Substitutions in a minibinder designed against Trichomonas vaginalis gamma-glutamylcyclotransferase

Target sequence: MEVQYELDVEKAKTEDEFYYYFAYGSNMNLEQMAFRCPQSIKVGHGVMKDYHVVEALYADIDASEGNIVNGLVWKVNSNDLASLDKYEGFPKRYFRFITPITVSDKEIHCVVYKMTDECRKERSGKEYPEAYRLRCRKGAEDNSIPSAF

Starting binder sequence: QYDLSTSEGKLTAVTRLIRDYIEGKKTEEEVLEILKESPEAKSYFENFAAFYKENGGKSKLSEKFSETGDSDAYFNEYFAYREKNPSEFKIF

Computed backbone of the complex, before any changes:
């Protein structure tokens, strides 16, 4: 896999120097996200098309034609994005890419994290820790997002 | 700076202030002054501060952070404690 280590996030950049970020796991949790990304601003429910959520110790996603991933779109500044990279173990555990996310019938280009092939192989078949599942579920429910957890 | 008029705003505010407190950017007194207009957010922070002090102030949880460099692990320990003690930590 060729991971763009210096990911060009300009396509996800807002006019006010934030970046759109799509969370489909525990970063839907408002409290966790407020801690991890102190300048983050919630945007709303987002939908990623042609993917589905996969349980691999933590949440991951796979391409899956005709399916969707429900999540929460955030605006994050550059310091918040660096913090996300740290928490995601970028680029070793997760890599990131930019893809369109549907928010209120509009497409917004968002940064998305996905497990690297190596990380996914190590975690395949492992269930979510219960605390992680509950954190994701609360995040989705508090934001009226259909929960995959 | 902080929206204390909604449940989401209170939770966001108190969580960001907890991070500031853990990191030494704000004292307990400074946080309580910011939260004085919201008894619920103030009570939430007071419960966190009591938990933090009971664990030796910055001792055990800060020691774990110092060992790993992972502030998320510290917050996750507090988060797990709160999940086991929901009557002590009312979420708005």
């Amino acid at each position: 896999m060729e991971v763009q280590y210096e990911l060009d996030v300009e396509k996800a950049k807002t006019e006010d120097e934030f970046y759109y970020y799509f969370a489909y796991g525990s970063n839907m949790n408002l409290e966790q996200m407020a801690f991890r990304c102190p300048q983050s601003i919630k945007v709303g429910h987002g939908v990623m098309k042609d993917y589905h959520v996969v349980e691999a110790l933590y949440a991951d996603i796979d391409a899956s034609e005709g399916n969707i991933v429900n999540g929460l779109v955030w605006k994050v500044n550059s310091n918040d994005l660096a913090s996300l990279d740290k928490y995601e173990g970028f680029p070793k555990r997760y890599f990131r890419f930019i893809t369109p996310i549907t928010v209120s019938d509009k497409e917004i280009h968002c940064v998305v994290y996905k497990m690297t092939d190596e990380c996914r192989k190590e975690r395949s078949g492992k269930e979510y820790p219960e605390a992680y599942r509950l954190r994701c579920r609360k995040g989705a429910e508090d934001n009226s997002i259909p929960s995959a957890f | 700076q902080y929206d204390l008029s909604t449940s989401e705003g209170k939770l966001t505010a108190v969580t960001r202030l907890i991070r500031d407190y853990i990191e030494g950017k704000k004292t307990e007194e400074e946080v309580l002054e910011i939260l004085k207009e919201s008894p619920e957010a103030k009570s939430y922070f007071e419960n966190f501060a009591a938990f933090y002090k009971e664990n030796g102030g910055k001792s055990k949880l800060s020691e774990k952070f110092s060992e790993t460099g992972d502030s998320d692990a510290y917050f996750n320990e507090y988060f797990a404690y709160r999940e086991k003690n929901p009557s002590e930590f009312k979420i708005f």

The site on the target, gamma-glutamylcyclotransferase, comprises a helical stretch from L30 to R36, the following loop, K42 on a strand, and helical residues including Y87 and R135. The 92-residue binder meets it mainly with helices 1 and 5. All structures and binding effects described here are computed, and none has been measured.

The first mutant combines R16A and D72P, and the starting design is predicted to be much the better binder of the two. Binder R16, in helix 1, hydrogen-bonds to the backbone of target P38 and S40, while D72, in helix 5, forms a salt bridge with target R36. Neither replacement can keep these bonds, and proline may also distort the helix. The mutant has no reliable placement on the target.

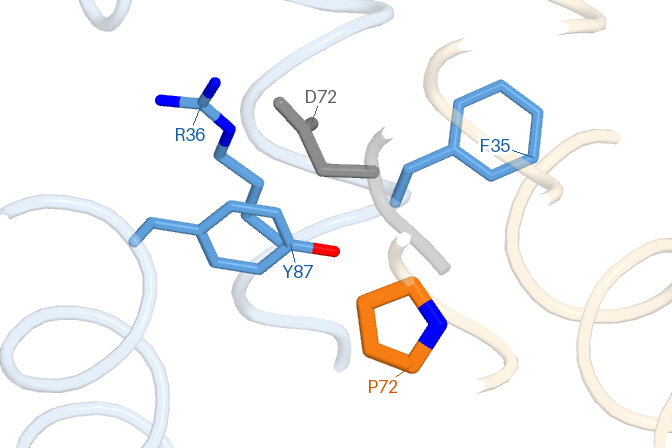
D72P beside target F35, R36 and Y87, with the old side chain gray, the new one orange and target residues blue. In every panel, a dashed line is a polar contact in that particular model; the description keeps to bonds found in a majority of the models.

R16W with R19V is predicted to reduce affinity sharply. Binder R19, one turn beyond R16, hydrogen-bonds to the backbone of target F35 and R36. The docking becomes uncertain, plausibly because neither tryptophan nor valine reproduces arginine's long reach to backbone carbonyls.

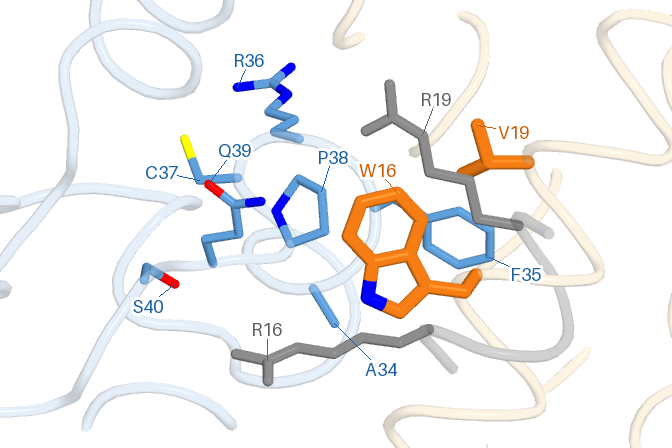
R16W and R19V with target residues A34 to S40.

T15N with S71M is computed to bind less well than the starting design. Binder T15, in helix 1, rests against target E31, A34 and F35, while S71 only grazes target F35 and Y87. Asparagine may be too polar or methionine too bulky, but no dependable complex emerges to distinguish these possibilities.

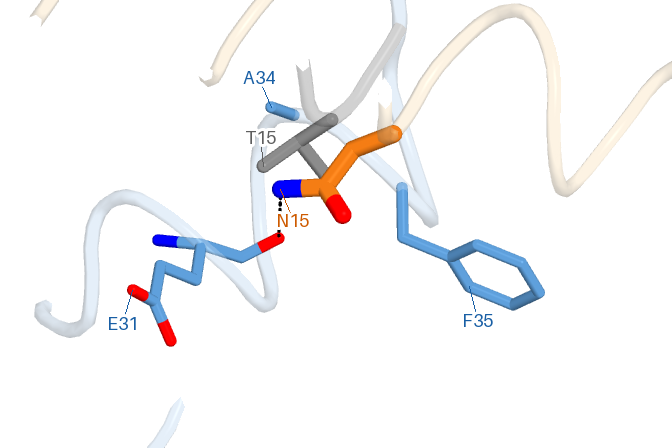
T15N with target E31, A34 and F35.

For R16E with F75R, the prediction is much weaker binding, with no settled pose. Glutamate cannot donate the hydrogen bonds of R16, and arginine puts a charge where binder F75, in helix 5, lies against target E31 and F35. Either could be responsible.

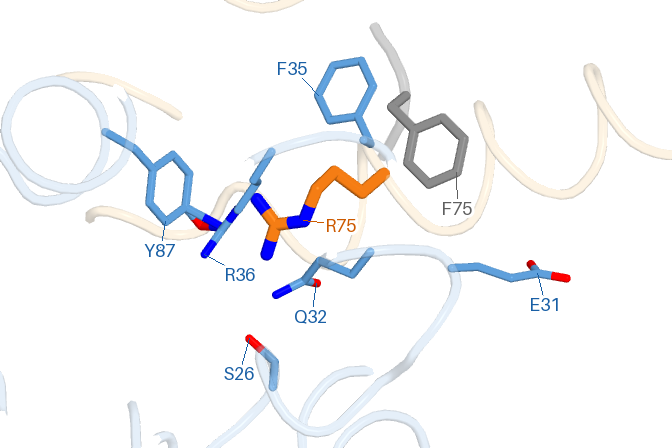
F75R with target E31, Q32, F35, R36 and Y87.

L11K with Y44K is expected to weaken binding greatly. Binder L11, in helix 1, packs against target E31, and Y44, in helix 3, hydrogen-bonds to it. Although lysines complement that glutamate in charge, the mutant docks unreliably, suggesting that charge cannot replace the original fit.

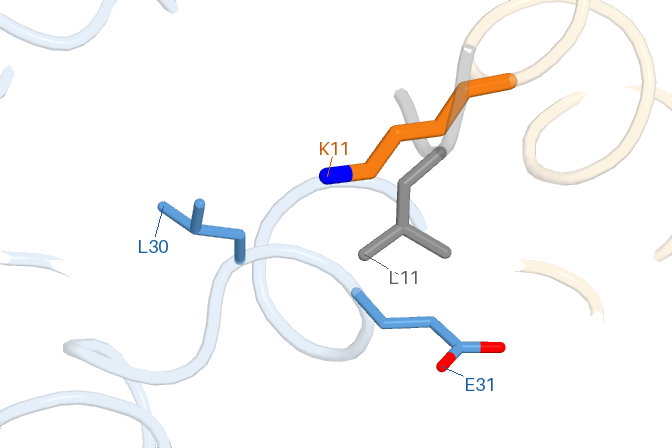
L11K with target L30 and E31.

Between the starting design and the mutant carrying T15V and Y74I, the better predicted binder is the mutant. V15 keeps threonine's contacts with target E31, A34 and F35, and binder Y44 gains packing against E31. Exchanging a hydroxyl for a methyl may suit this largely nonpolar patch. Position 74 makes no lasting target contact with either side chain, but an indirect contribution remains possible. Both substitutions are carried forward.

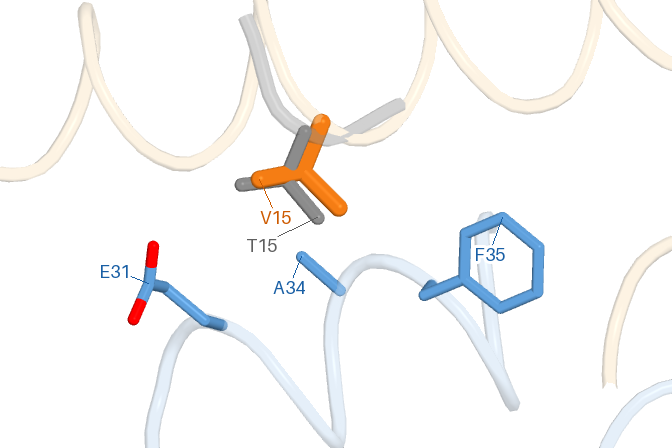
T15V with target E31, A34 and F35.

D72E is predicted to enhance affinity. Glutamate retains the salt bridge to target R36 and adds packing against target F35 and Y87, with a hydrogen bond to Y87. Its extra methylene apparently extends its reach without sacrificing the charge. This mutant becomes the best design so far.

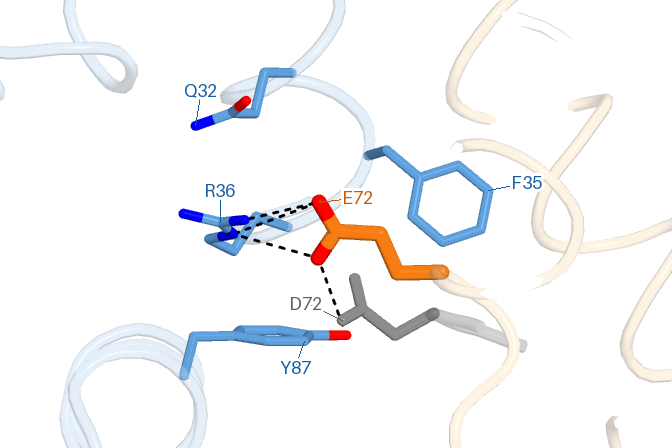
D72E with target Q32, F35, R36 and Y87.

R19E with E72D is computed to bind far less well than the best design so far. The pair undoes the preceding gain and removes the arginine that hydrogen-bonds to the backbone of target F35. No credible complex results. Since earlier designs dock with D72, R19E is the likelier cause, though it is not tested alone.

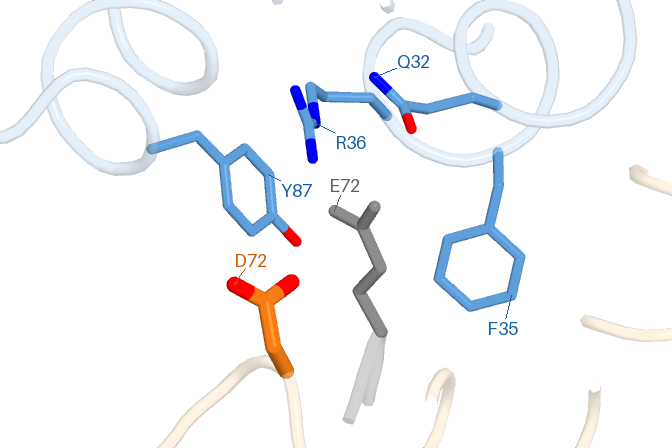
E72D, laid onto the earlier design's pose, with target Q32, F35, R36 and Y87.

For R19S with E72V, the modelled result is much poorer binding and an unresolved pose. Serine is probably too short to reach the backbone of target F35, and valine cannot form a salt bridge with target R36. Their separate costs are unknown.

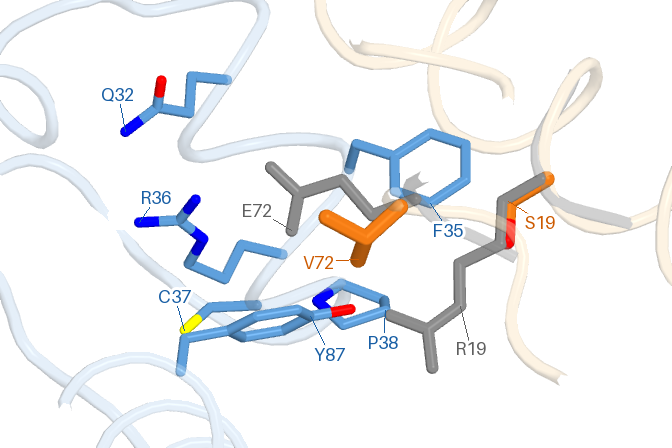
E72V and R19S, laid onto the earlier design's pose, with target F35, R36, P38 and Y87.

R16S alone is expected to weaken binding considerably. Serine makes no persistent target contact, forfeiting the hydrogen bonds to the backbone of target P38 and S40. Binder E8, V15 and I22 also lose packing contacts, although L11 gains one with target L30. R16 thus appears to hold helix 1 in position.

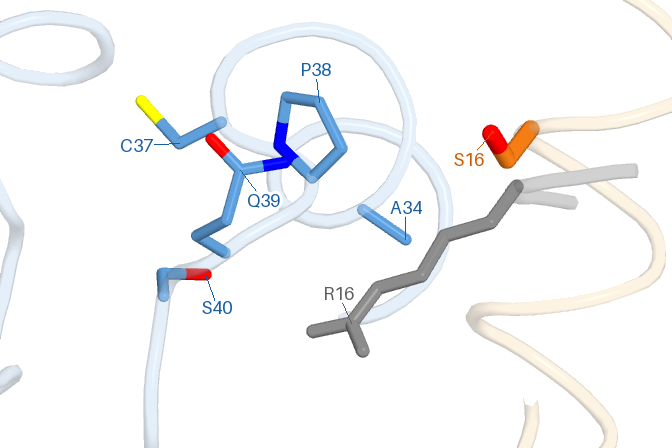
R16S with target A34, P38, Q39 and S40.

Of the best design so far and the mutant with F79L and A80E, the calculations favor the mutant. In helix 5, L79 stays against target R135 and trades phenylalanine's contact with target E31 for one with Q32. E80 reaches target A131, which alanine does not. Binder E83 also gains a salt bridge to R135, and E72 now packs against target R36. The pair may seat the helix better, and both are kept, though their shares cannot be separated.

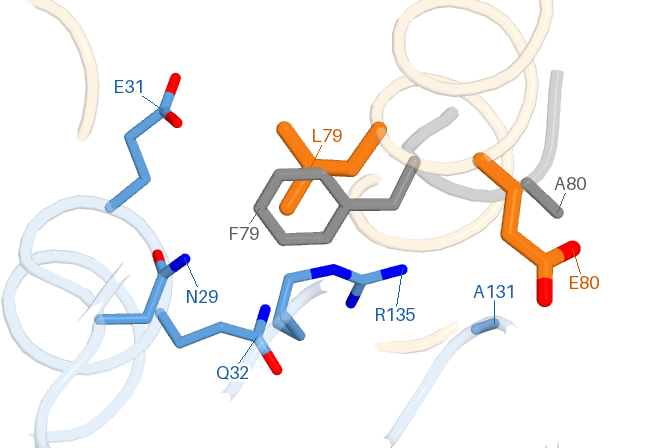
F79L and A80E with target E31, Q32, A131 and R135.

E8P brings a large predicted loss of affinity and leaves the docking in doubt. Binder E8, in helix 1, lies against target L30 and forms a salt bridge with target K42. Proline removes the charge and a backbone hydrogen-bond donor, so the cause could be the lost bridge, a disturbed helix or both.

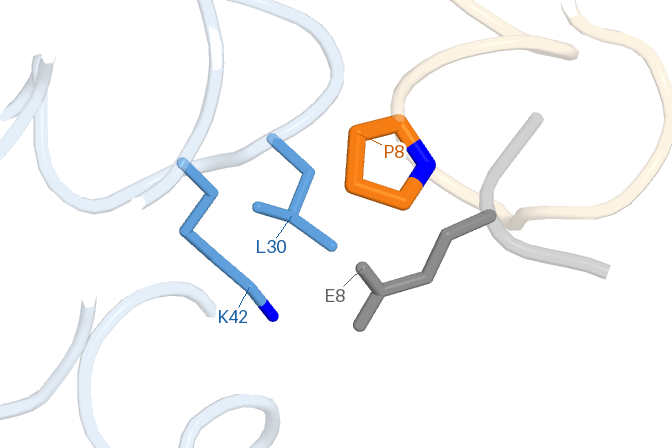
E8P, laid onto the earlier design's pose, with target L30 and K42.

N76M with E83L is modelled as a far weaker binder than the best design so far. In helix 5, N76 hydrogen-bonds to target Q32 and E83 pairs with target R135. The nonpolar replacements can sustain neither interaction, and no trustworthy pose is found.

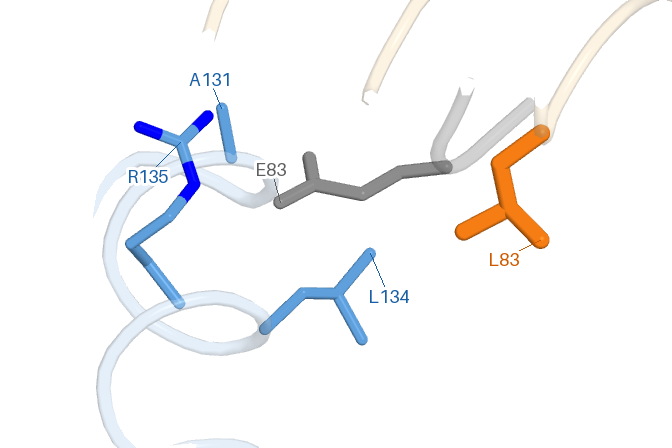
E83L, laid onto the earlier design's pose, with target A131, L134 and R135.

For E83L alone, the prediction is weaker binding. Leucine touches target L134, and binder E72 gains contact with target Y87, but the salt bridge to target R135 disappears, as does the packing of binder L79 against it. The new contacts apparently do not compensate. This decline is milder than the preceding one, implying that N76M carries a cost there too.

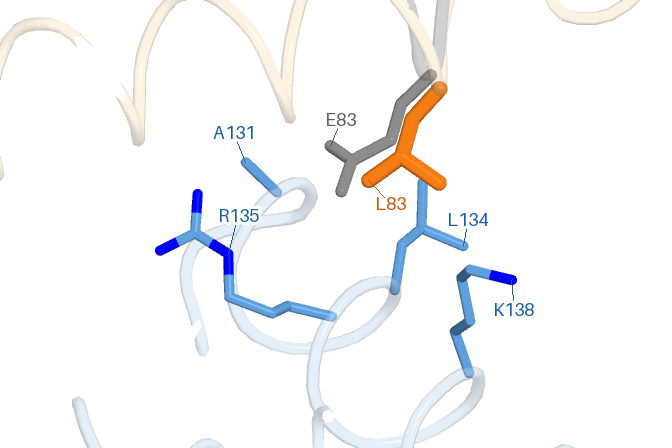
E83L with target A131, L134, R135 and K138.

E80L with I91M is expected to leave binding about unchanged. L80 only brushes target A131 and R135, where glutamate packs against A131. Binder position 91, in a loop, exchanges a marginal contact with target K138 for one with E31. Both positions seem peripheral, and neither substitution is retained.

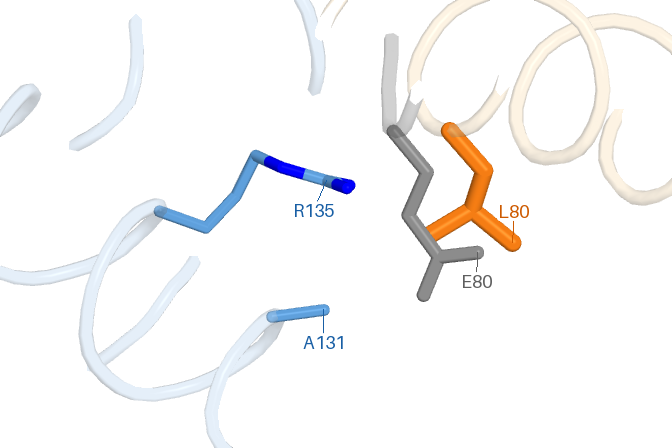
E80L with target A131 and R135.

Compared with the E72L mutant, the best design so far is predicted to bind much better. Leucine keeps the packing against target F35 and R36 and adds contact with target Y87, but loses the salt bridge to R36. With the D72E result, this suggests that the position needs negative charge and benefits from length.

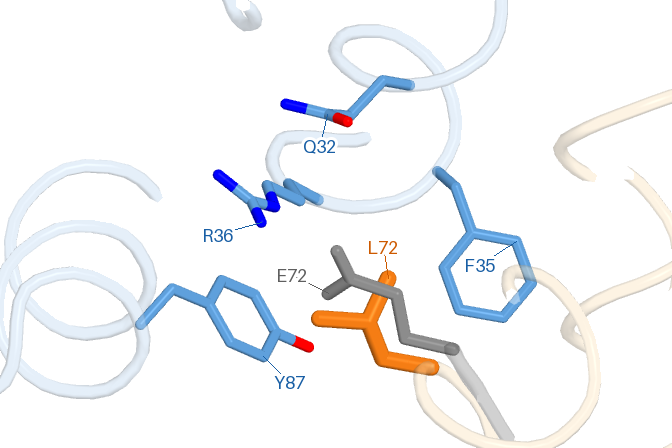
E72L with target Q32, F35, R36 and Y87.

The best design overall carries T15V, D72E, Y74I, F79L and A80E. It has a confidently modelled interface and is predicted to bind far better than the starting design.

Final binder sequence: QYDLSTSEGKLTAVVRLIRDYIEGKKTEEEVLEILKESPEAKSYFENFAAFYKENGGKSKLSEKFSETGDSEAIFNEYLEYREKNPSEFKIF

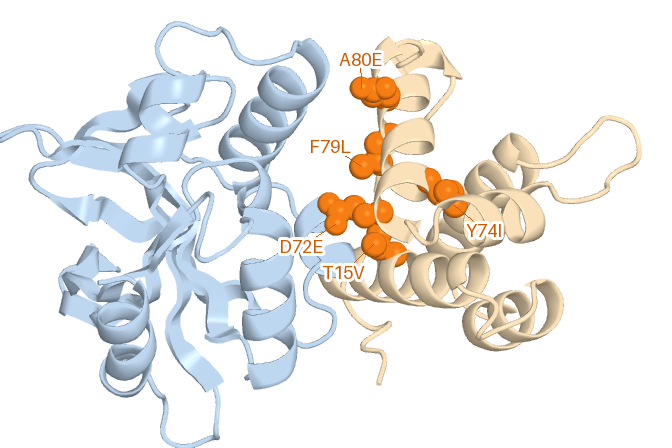
The final complex, with the target pale blue, the binder pale orange and side chains differing from the start as orange spheres.

The predictions favor a binder that covers target F35 with nonpolar side chains and surrounds that patch with well-placed polar bonds. V15, I22 and F75 supply packing there, with L79 against target Q32 and R135. Single substitutions give the firmest support to arginine at binder position 16 for the target's loop backbone, glutamate at 72 for target R36, glutamate at 83 for target R135, and glutamate over proline at 8, beside target K42. Paired substitutions more tentatively support keeping R19 for the backbone of target F35, N76 for target Q32, and L11 and Y44 around target E31, which also pairs with the untested binder R82. Positions 80 and 91 appear tolerant. The predictions disfavor shortening the helix 1 arginines, placing proline in the contacting helices, introducing positive charge at packing positions, and trading salt bridges for hydrophobic contact.